User: How can a small protein grip a surface that combines greasy side chains, a strand's exposed backbone and scattered charges? That is the problem posed by this UspA domain-containing protein from a Thermoprotei archaeon.

Target: MRILTVVSESSSKSIKLAVELAKLTRGSLVFMYVLRRGVVRGRRVCIDALVPAEEGIQVHAPFSGLFKRLTVAAFEKLEECLALAREEGVEAKVVVCEGEYAPTVAEEARKGYDLVVLSYVKLDKPLREVLERITAPALLVKEAYPD

Starting 88-residue minibinder: MIKIPYATPEEIEGGYGLAPKNDKDKPFFFVLSNGKLYGVELEYDEDDNLKPAEEISPELQKEMQEAFDKNPNLKEIVEALKKYEEEN

Folding the sequences together gives this model.
Amino acid sequence: MRILTVVSESSSKSIKLAVELAKLTRGSLVFMYVLRRGVVRGRRVCIDALVPAEEGIQVHAPFSGLFKRLTVAAFEKLEECLALAREEGVEAKVVVCEGEYAPTVAEEARKGYDLVVLSYVKLDKPLREVLERITAPALLVKEAYPD
Amino acid sequence: MIKIPYATPEEIEGGYGLAPKNDKDKPFFFVLSNGKLYGVELEYDEDDNLKPAEEISPELQKEMQEAFDKNPNLKEIVEALKKYEEEN
């Protein structure tokens, strides 16, 4: 089973669940982070970095302009994702994209994924737009409210 | 074939949503809560956000059941989620 997991700085439950699902299904993960810079000419840029559990983001990511634009919190979250996948013996990679959220997620989701894991706090319009555009099943994971 | 029951607000809040691929005007998803599978039909609110409908149409209920029965990935995901909940 090939699983796409869309990650934000607040993702926690969704990451743990995605890694466990990949483990139980003997599948693989892609952790996707979307840089939301508003409307950027409608162009989408993705950087694929296949990261084995041993290597970590730091081996691959410093060579990309998109990676330089990650906040410290986003960088740390992606490292946490890969560390958990490594601990559980799950094959994983990171994809960093820039663009409008729903079209960007949907374009990646068309690349042969069996499941898309999405976290949410509210069933809002961006989440609706993702669900309307993707052709793969989506697992919706409600994250705790920040206090 | 066992009908998939409709979720209450409590099942939605405490569960995981599983949305099959859907090219219909009204999206739906399954909710897995405490190892049991429920259905939720979604509708649009005033702000174009999604909200759970109060009831499910008979046509969509049939579609939900068929989507679950015909997709081995959904069954595998449900079984994996049940196992995850048992361990946590």

Reply: It has to cover the nonpolar patches while giving buried polar groups a partner. Every structure and binding effect here comes from computation, not experiment. Each trial is compared with the parent, the best design so far, which stays in place unless a variant beats it.

User: Classify the predicted effect of the binder substitutions Ile77Leu and Leu81Phe: enhancing, neutral or detrimental?

Reply: Detrimental, in the prediction. In the parent's third helix, Ile77 rests against target Met1 and Leu115, and Leu81 against target Leu17, Leu21 and Leu139. The variant cannot be placed reliably, so a poor shape match is only a guess.

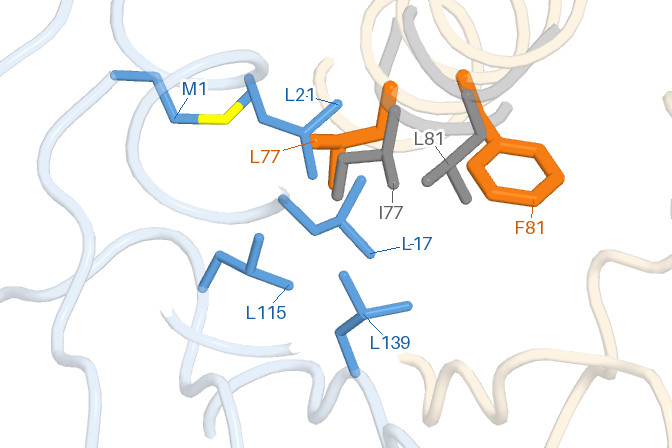
Ile77Leu and Leu81Phe, with old side chains gray, new ones orange, and target Met1, Leu17, Leu21, Leu115 and Leu139 blue. Only one of the repeated predictions is pictured each time, with dashes for its possible hydrogen bonds; the text goes by what most predictions agree on, which may be fewer bonds.

User: Consider Leu18Asp with Leu81Lys. Does it raise, lower or preserve predicted binding?

Reply: It is predicted to lower it sharply. Binder Leu18, in the first strand, touches target Leu139, as Leu81 does. No dependable pose emerges, but burying charges among leucines would plausibly be costly.

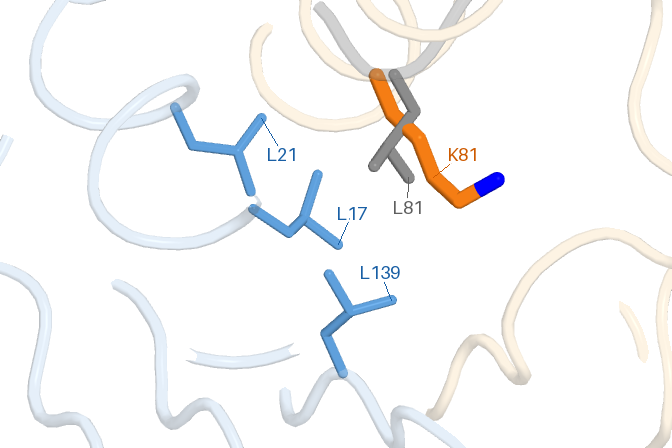
Leu81Lys beside target Leu17, Leu21 and Leu139.

User: Estimate whether Asp48Gln with Leu81Trp improves, impairs or maintains binding.

Reply: It likely impairs modelled binding severely. Glutamine lacks the charge for binder Asp48's salt bridge to target Arg128, and tryptophan may crowd the leucine patch. The pose is too uncertain to confirm either.

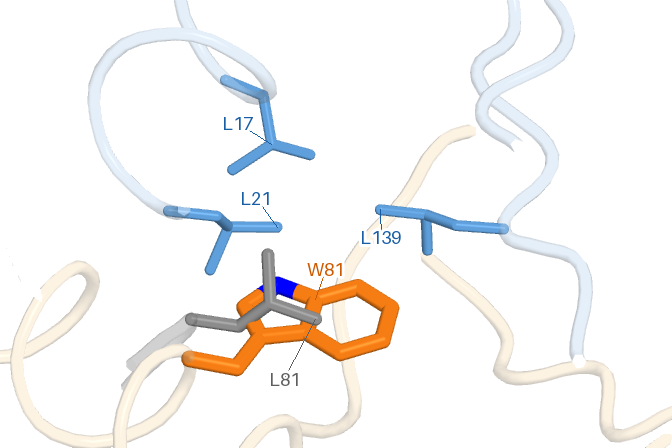
Leu81Trp beside target Leu17, Leu21 and Leu139.

User: With Asn71Val and Ile77Met, does the binder become less sticky?

Reply: Yes, it is predicted to be less sticky. The binder's loop residue Asn71 only grazes target Pro137, and the variant has no trustworthy pose. Both variants replacing Ile77 fare worse, so its branched shape may matter.

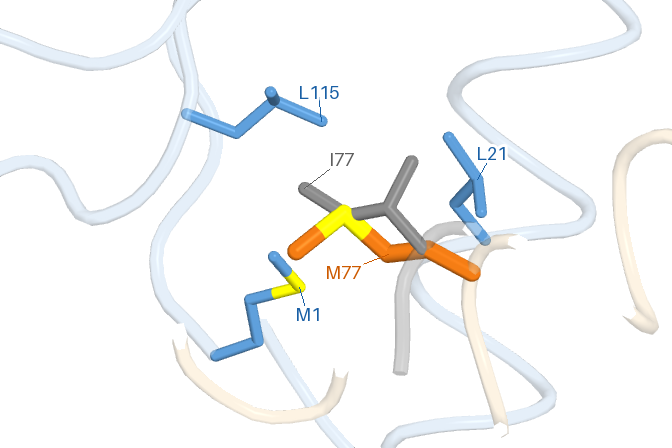
Ile77Met near target Met1, Leu21 and Leu115.

User: How would you classify Leu50Lys with Glu87Leu?

Reply: Neutral, as computed. Binder position 50, in the fifth strand, loses its backbone hydrogen bond to target Leu123 and its contact with Arg128. Binder Tyr44 and Asp48 also lose their polar links to target Glu132 and Arg128. Removing binder Glu87's charge near target Glu20 may compensate.

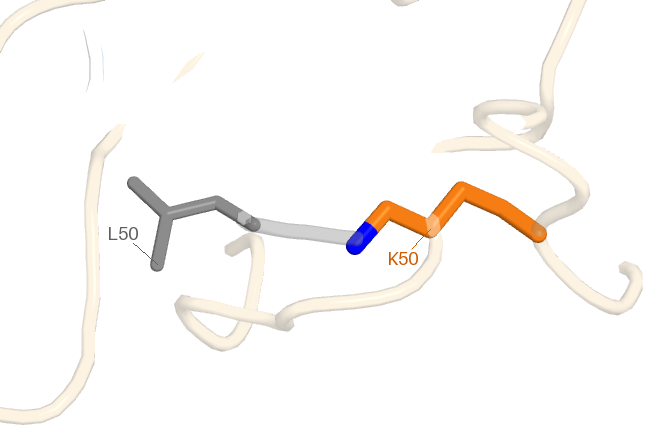
Leu50Lys, with the old binder laid onto the new pose and no target residue close enough to draw.

User: Consider Leu18His with Leu50Lys. What happens to binding?

Reply: Predicted binding falls. There is no reliable pose to inspect. Lys50 was tolerated alongside Leu87, so either histidine suits the spot by target Leu139 poorly or the lysine needs that compensation.

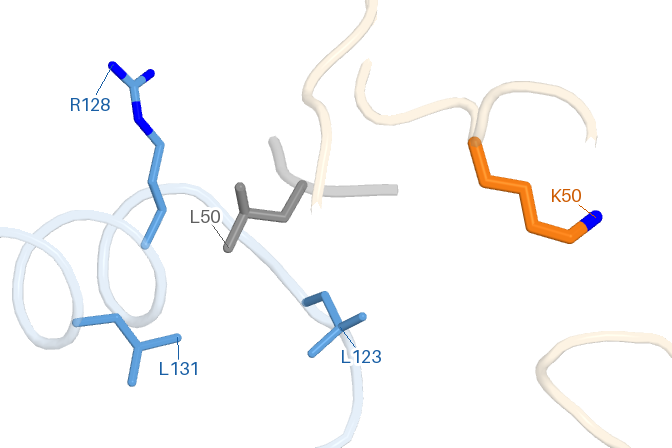
Leu50Lys, with the variant laid onto the earlier design's pose, near target Leu123, Arg128 and Leu131.

User: What is your estimate for Gly17Ile with Phe28Leu?

Reply: It likely improves modelled binding greatly, and becomes the parent. Binder Ile17 keeps glycine's backbone hydrogen bond to target Leu140 and adds a side chain against Leu123 and Leu140. Branched, nonpolar isoleucine suits both a strand and those neighbors. Binder Pro20 gains contact with target Pro137, and Lys21 bonds to the backbone of target Leu131 and Glu132, while binder Leu18, Phe29 and Asn73 lose some packing. Loop position 28 has no steady target contact either way, but could contribute indirectly.

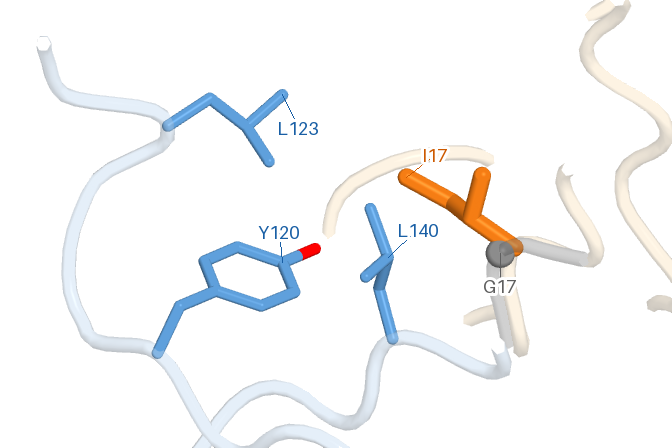
Gly17Ile beside target Tyr120, Leu123 and Leu140.

User: Is the Leu74Val, Ala80Phe variant less sticky?

Reply: No, it is predicted to be about equally sticky. In the binder's third helix, Phe80 reaches target Leu17, Glu20 and Leu21 as well as alanine's partner Leu24, but the shorter Val74 loses target Pro137. Gain and loss may cancel.

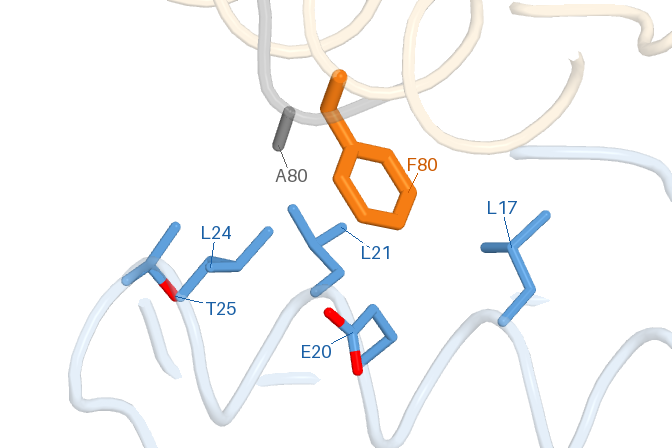
Ala80Phe among target Leu17, Glu20, Leu21, Leu24 and Thr25.

User: Classify Lys21Ser with Asn49Ile.

Reply: Strongly detrimental, by prediction. Binder Lys21 reaches from a loop to hydrogen-bond with the backbone of target Leu131, Glu132 and Ile134, whereas serine merely brushes Thr135. Binder Ile49 loses asparagine's contact with target Asp124 and its bond to the Lys125 backbone. Either loss could matter.

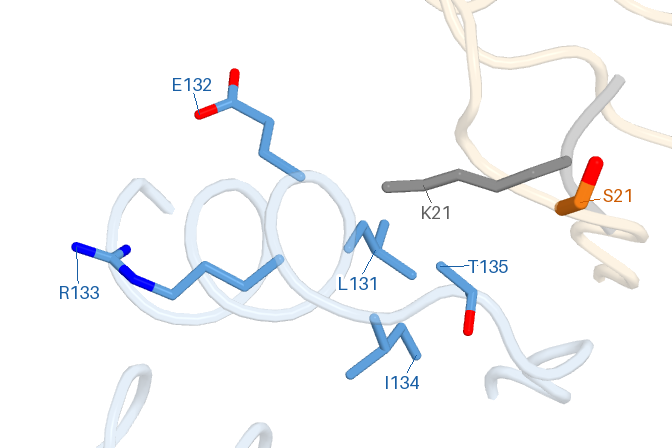
Lys21Ser near target Leu131, Glu132, Arg133, Ile134 and Thr135.

User: Does Leu18Asn with Pro20Phe raise, lower or preserve binding?

Reply: It lowers predicted binding. Binder Phe20 meets target Pro137 as proline did, Asn18 still skims target Ala138 and Leu139, and binder Phe29 loses target Leu131. These modest shifts leave the cause unclear.

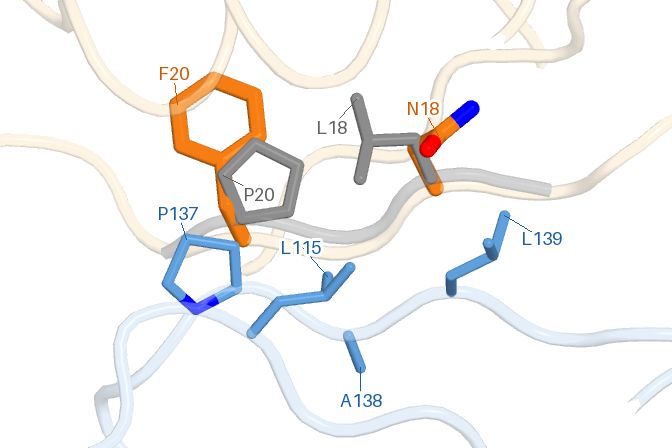
Leu18Asn and Pro20Phe near target Leu115, Pro137, Ala138 and Leu139.

User: Estimate the effect of Tyr16Trp with Asn73Arg.

Reply: It likely impairs computed binding. In the binder's first strand, Trp16 keeps tyrosine's contact with target Leu17 but loses Val141. Binder Arg73 gains a salt bridge to target Asp114, which apparently does not rescue the pair.

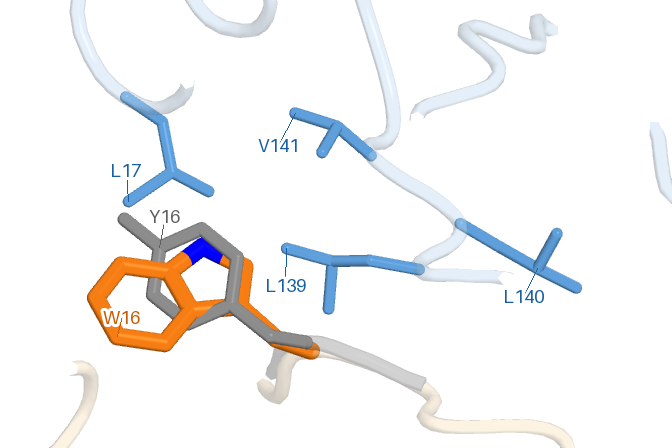
Tyr16Trp beside target Leu17, Leu139, Leu140 and Val141.

User: Do Lys21Ser and Leu50Ile make the binder less sticky?

Reply: Yes, much less sticky in the model. Binder Ile50 keeps the backbone bond to target Leu123 and adds packing there and at Arg128. Ser21 bonds to the target's Thr135 backbone in place of lysine's partners. Both Ser21 variants fall steeply, suggesting that lysine's reach and charge matter.

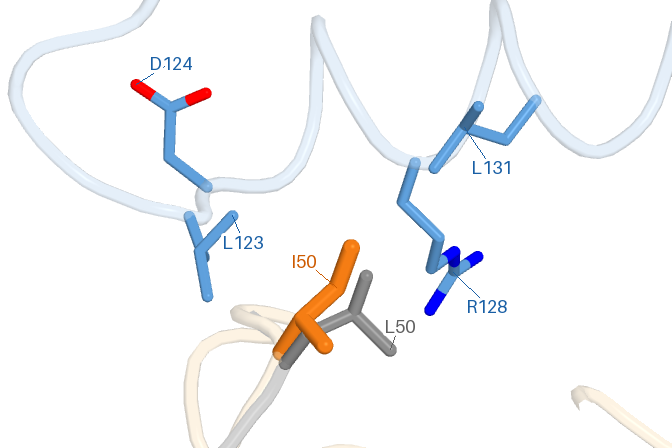
Leu50Ile near target Leu123, Asp124, Arg128 and Leu131.

User: Is Phe29Tyr with Leu50Met enhancing, neutral or detrimental?

Reply: It is predicted to be enhancing, and becomes the parent. Binder Met50 keeps the backbone bond and nestles against target Leu123, Leu127, Arg128 and Leu131, a largely nonpolar surface suited to a flexible side chain. Binder Tyr29 touches target Leu131 more lightly than phenylalanine did. Neither substitution is tested alone.

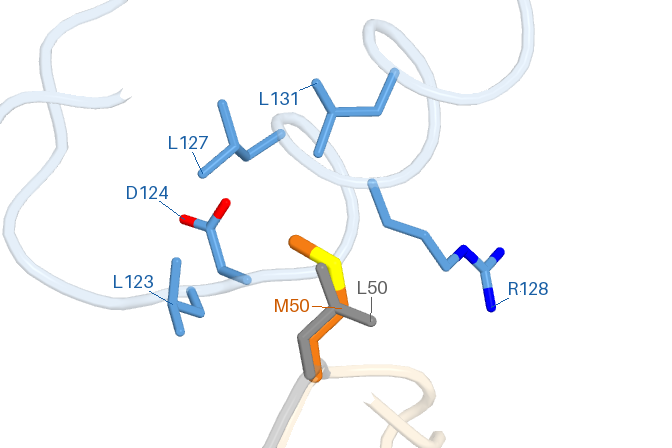
Leu50Met among target Leu123, Asp124, Leu127, Arg128 and Leu131.

User: Consider Ala19Lys with Leu42Phe. Which way does binding move?

Reply: Down, in the prediction. Binder Lys19 keeps the backbone pairing with target Ala138 and adds bonds to the Thr135 and Ala136 backbone, while Phe42 newly reaches target Leu123. However, binder Tyr16 loses target Val141, Pro20 loses Pro137, and Lys21 loses its bond to Leu131. The additions may displace better interactions.

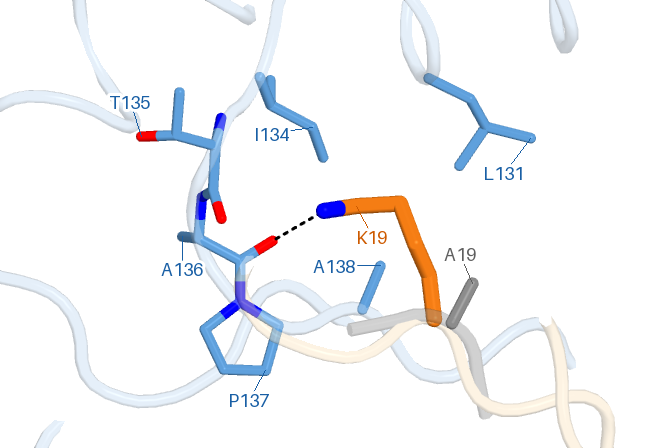
Ala19Lys beside target Leu131, Ile134, Thr135, Ala136, Pro137 and Ala138.

User: Would Asp48Gly with Met50Leu improve, impair or maintain binding?

Reply: It likely maintains predicted binding. Binder Gly48 loses the salt bridges to target Lys125 and Arg128, and Leu50 packs only against Arg128, though both keep their backbone hydrogen bonds. The salt bridges thus look dispensable, and methionine's role in the earlier gain is uncertain.

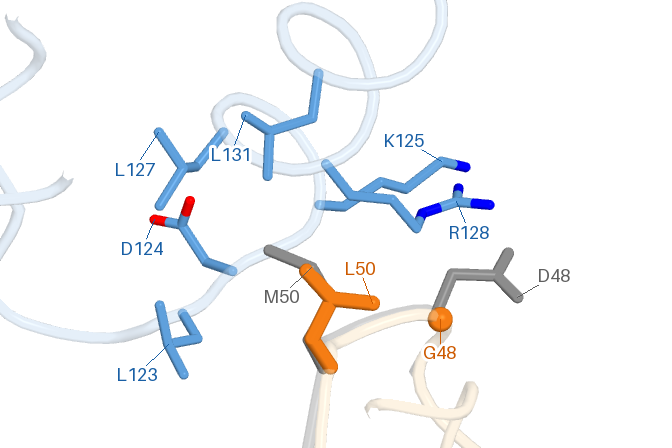
Met50Leu and Asp48Gly near target Leu123, Asp124, Lys125, Leu127, Arg128 and Leu131.

User: With Leu18Met and Asp48Glu, is the binder less sticky?

Reply: Yes, far less, as modelled. Binder Glu48 keeps the salt bridges but loses its packing and backbone bond with target Arg128. Met18, like leucine, only grazes the target around Ala138 and Leu139. The contacts hardly explain so large a drop.

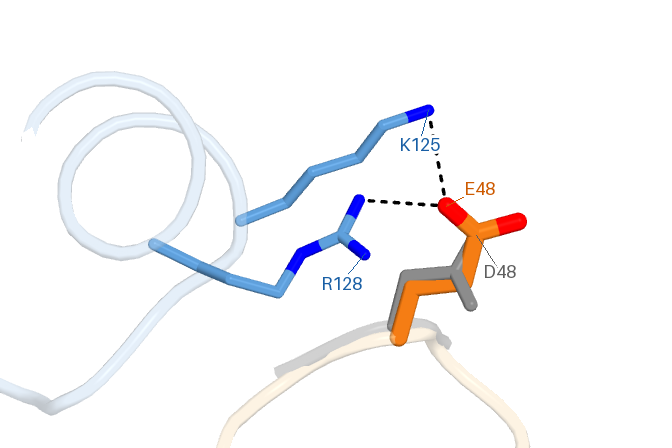
Asp48Glu beside target Lys125 and Arg128.

User: Classify Pro20Tyr with Asp23Glu.

Reply: Neutral, by prediction. Binder Tyr20 touches target Pro137 more lightly than proline, and loop position 23 stays clear of the target. Binder Ile77 gains contact with Pro137 and Asn73 bonds to the target's Asp114 backbone, perhaps compensating.

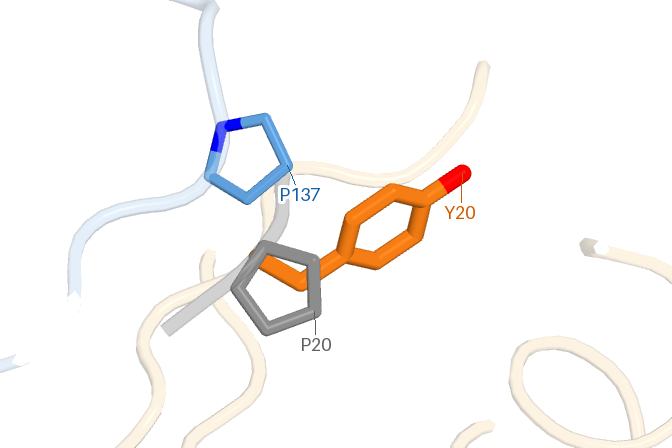
Pro20Tyr beside target Pro137.

User: Consider Leu18Met with Ala80Val. Is binding raised, lowered or preserved?

Reply: Greatly lowered, in the model. Binder Val80 adds target Leu21 to its Leu24 contact, but Pro20, Asp48 and Glu76 lose interactions with target Pro137, Arg128 and Met1, respectively. Valine suits helices poorly, yet both Met18 variants drop steeply, so Leu18 may help position its strand.

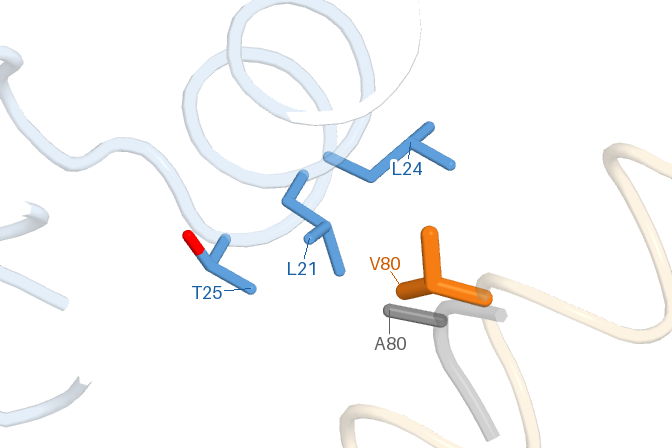
Ala80Val near target Leu21, Leu24 and Thr25.

User: Which design comes out best overall?

Reply: The one carrying Gly17Ile, Phe28Leu, Phe29Tyr and Leu50Met. It has a confidently modelled interface and is predicted to bind far better than the start.

Final sequence: MIKIPYATPEEIEGGYILAPKNDKDKPLYFVLSNGKLYGVELEYDEDDNMKPAEEISPELQKEMQEAFDKNPNLKEIVEALKKYEEEN

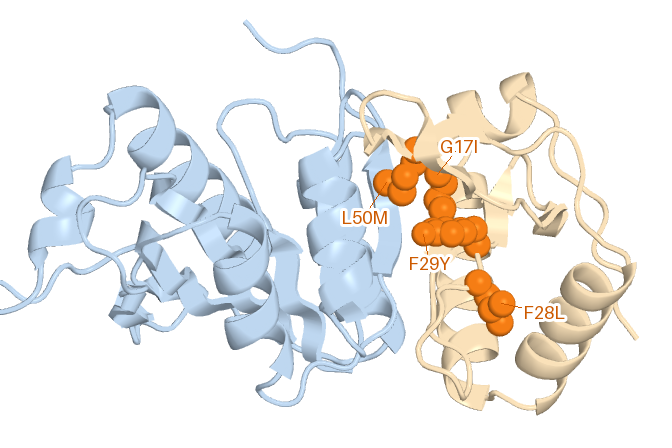
The final complex, with the target pale blue, the binder pale orange and side chains that differ from the start as orange spheres.

User: What does this target want from a binder?

Reply: The predictions favor a strand whose positions 17 and 19 pair with the backbone of target Leu140 and Ala138, with isoleucine at 17 covering Leu123 and Leu140. Around it, they favor binder Tyr16 against target Leu17 and Val141, leucine at 18, and a long, positive Lys21 reaching the target backbone near Leu131 and Ile134.

They also favor binder Asn49 bonding to the target's Lys125 backbone, methionine or leucine at 50 pairing with target Leu123, and aliphatic Ile77 and Leu81 over the patch formed by target Met1, Leu17, Leu21, Leu115 and Leu139.

Since substitutions come in pairs, individual blame remains an inference. The predictions argue against replacing binder Leu18, shortening Lys21, or putting charge or aromatic bulk at 81, and extra contacts or salt bridges do not by themselves promise a better design.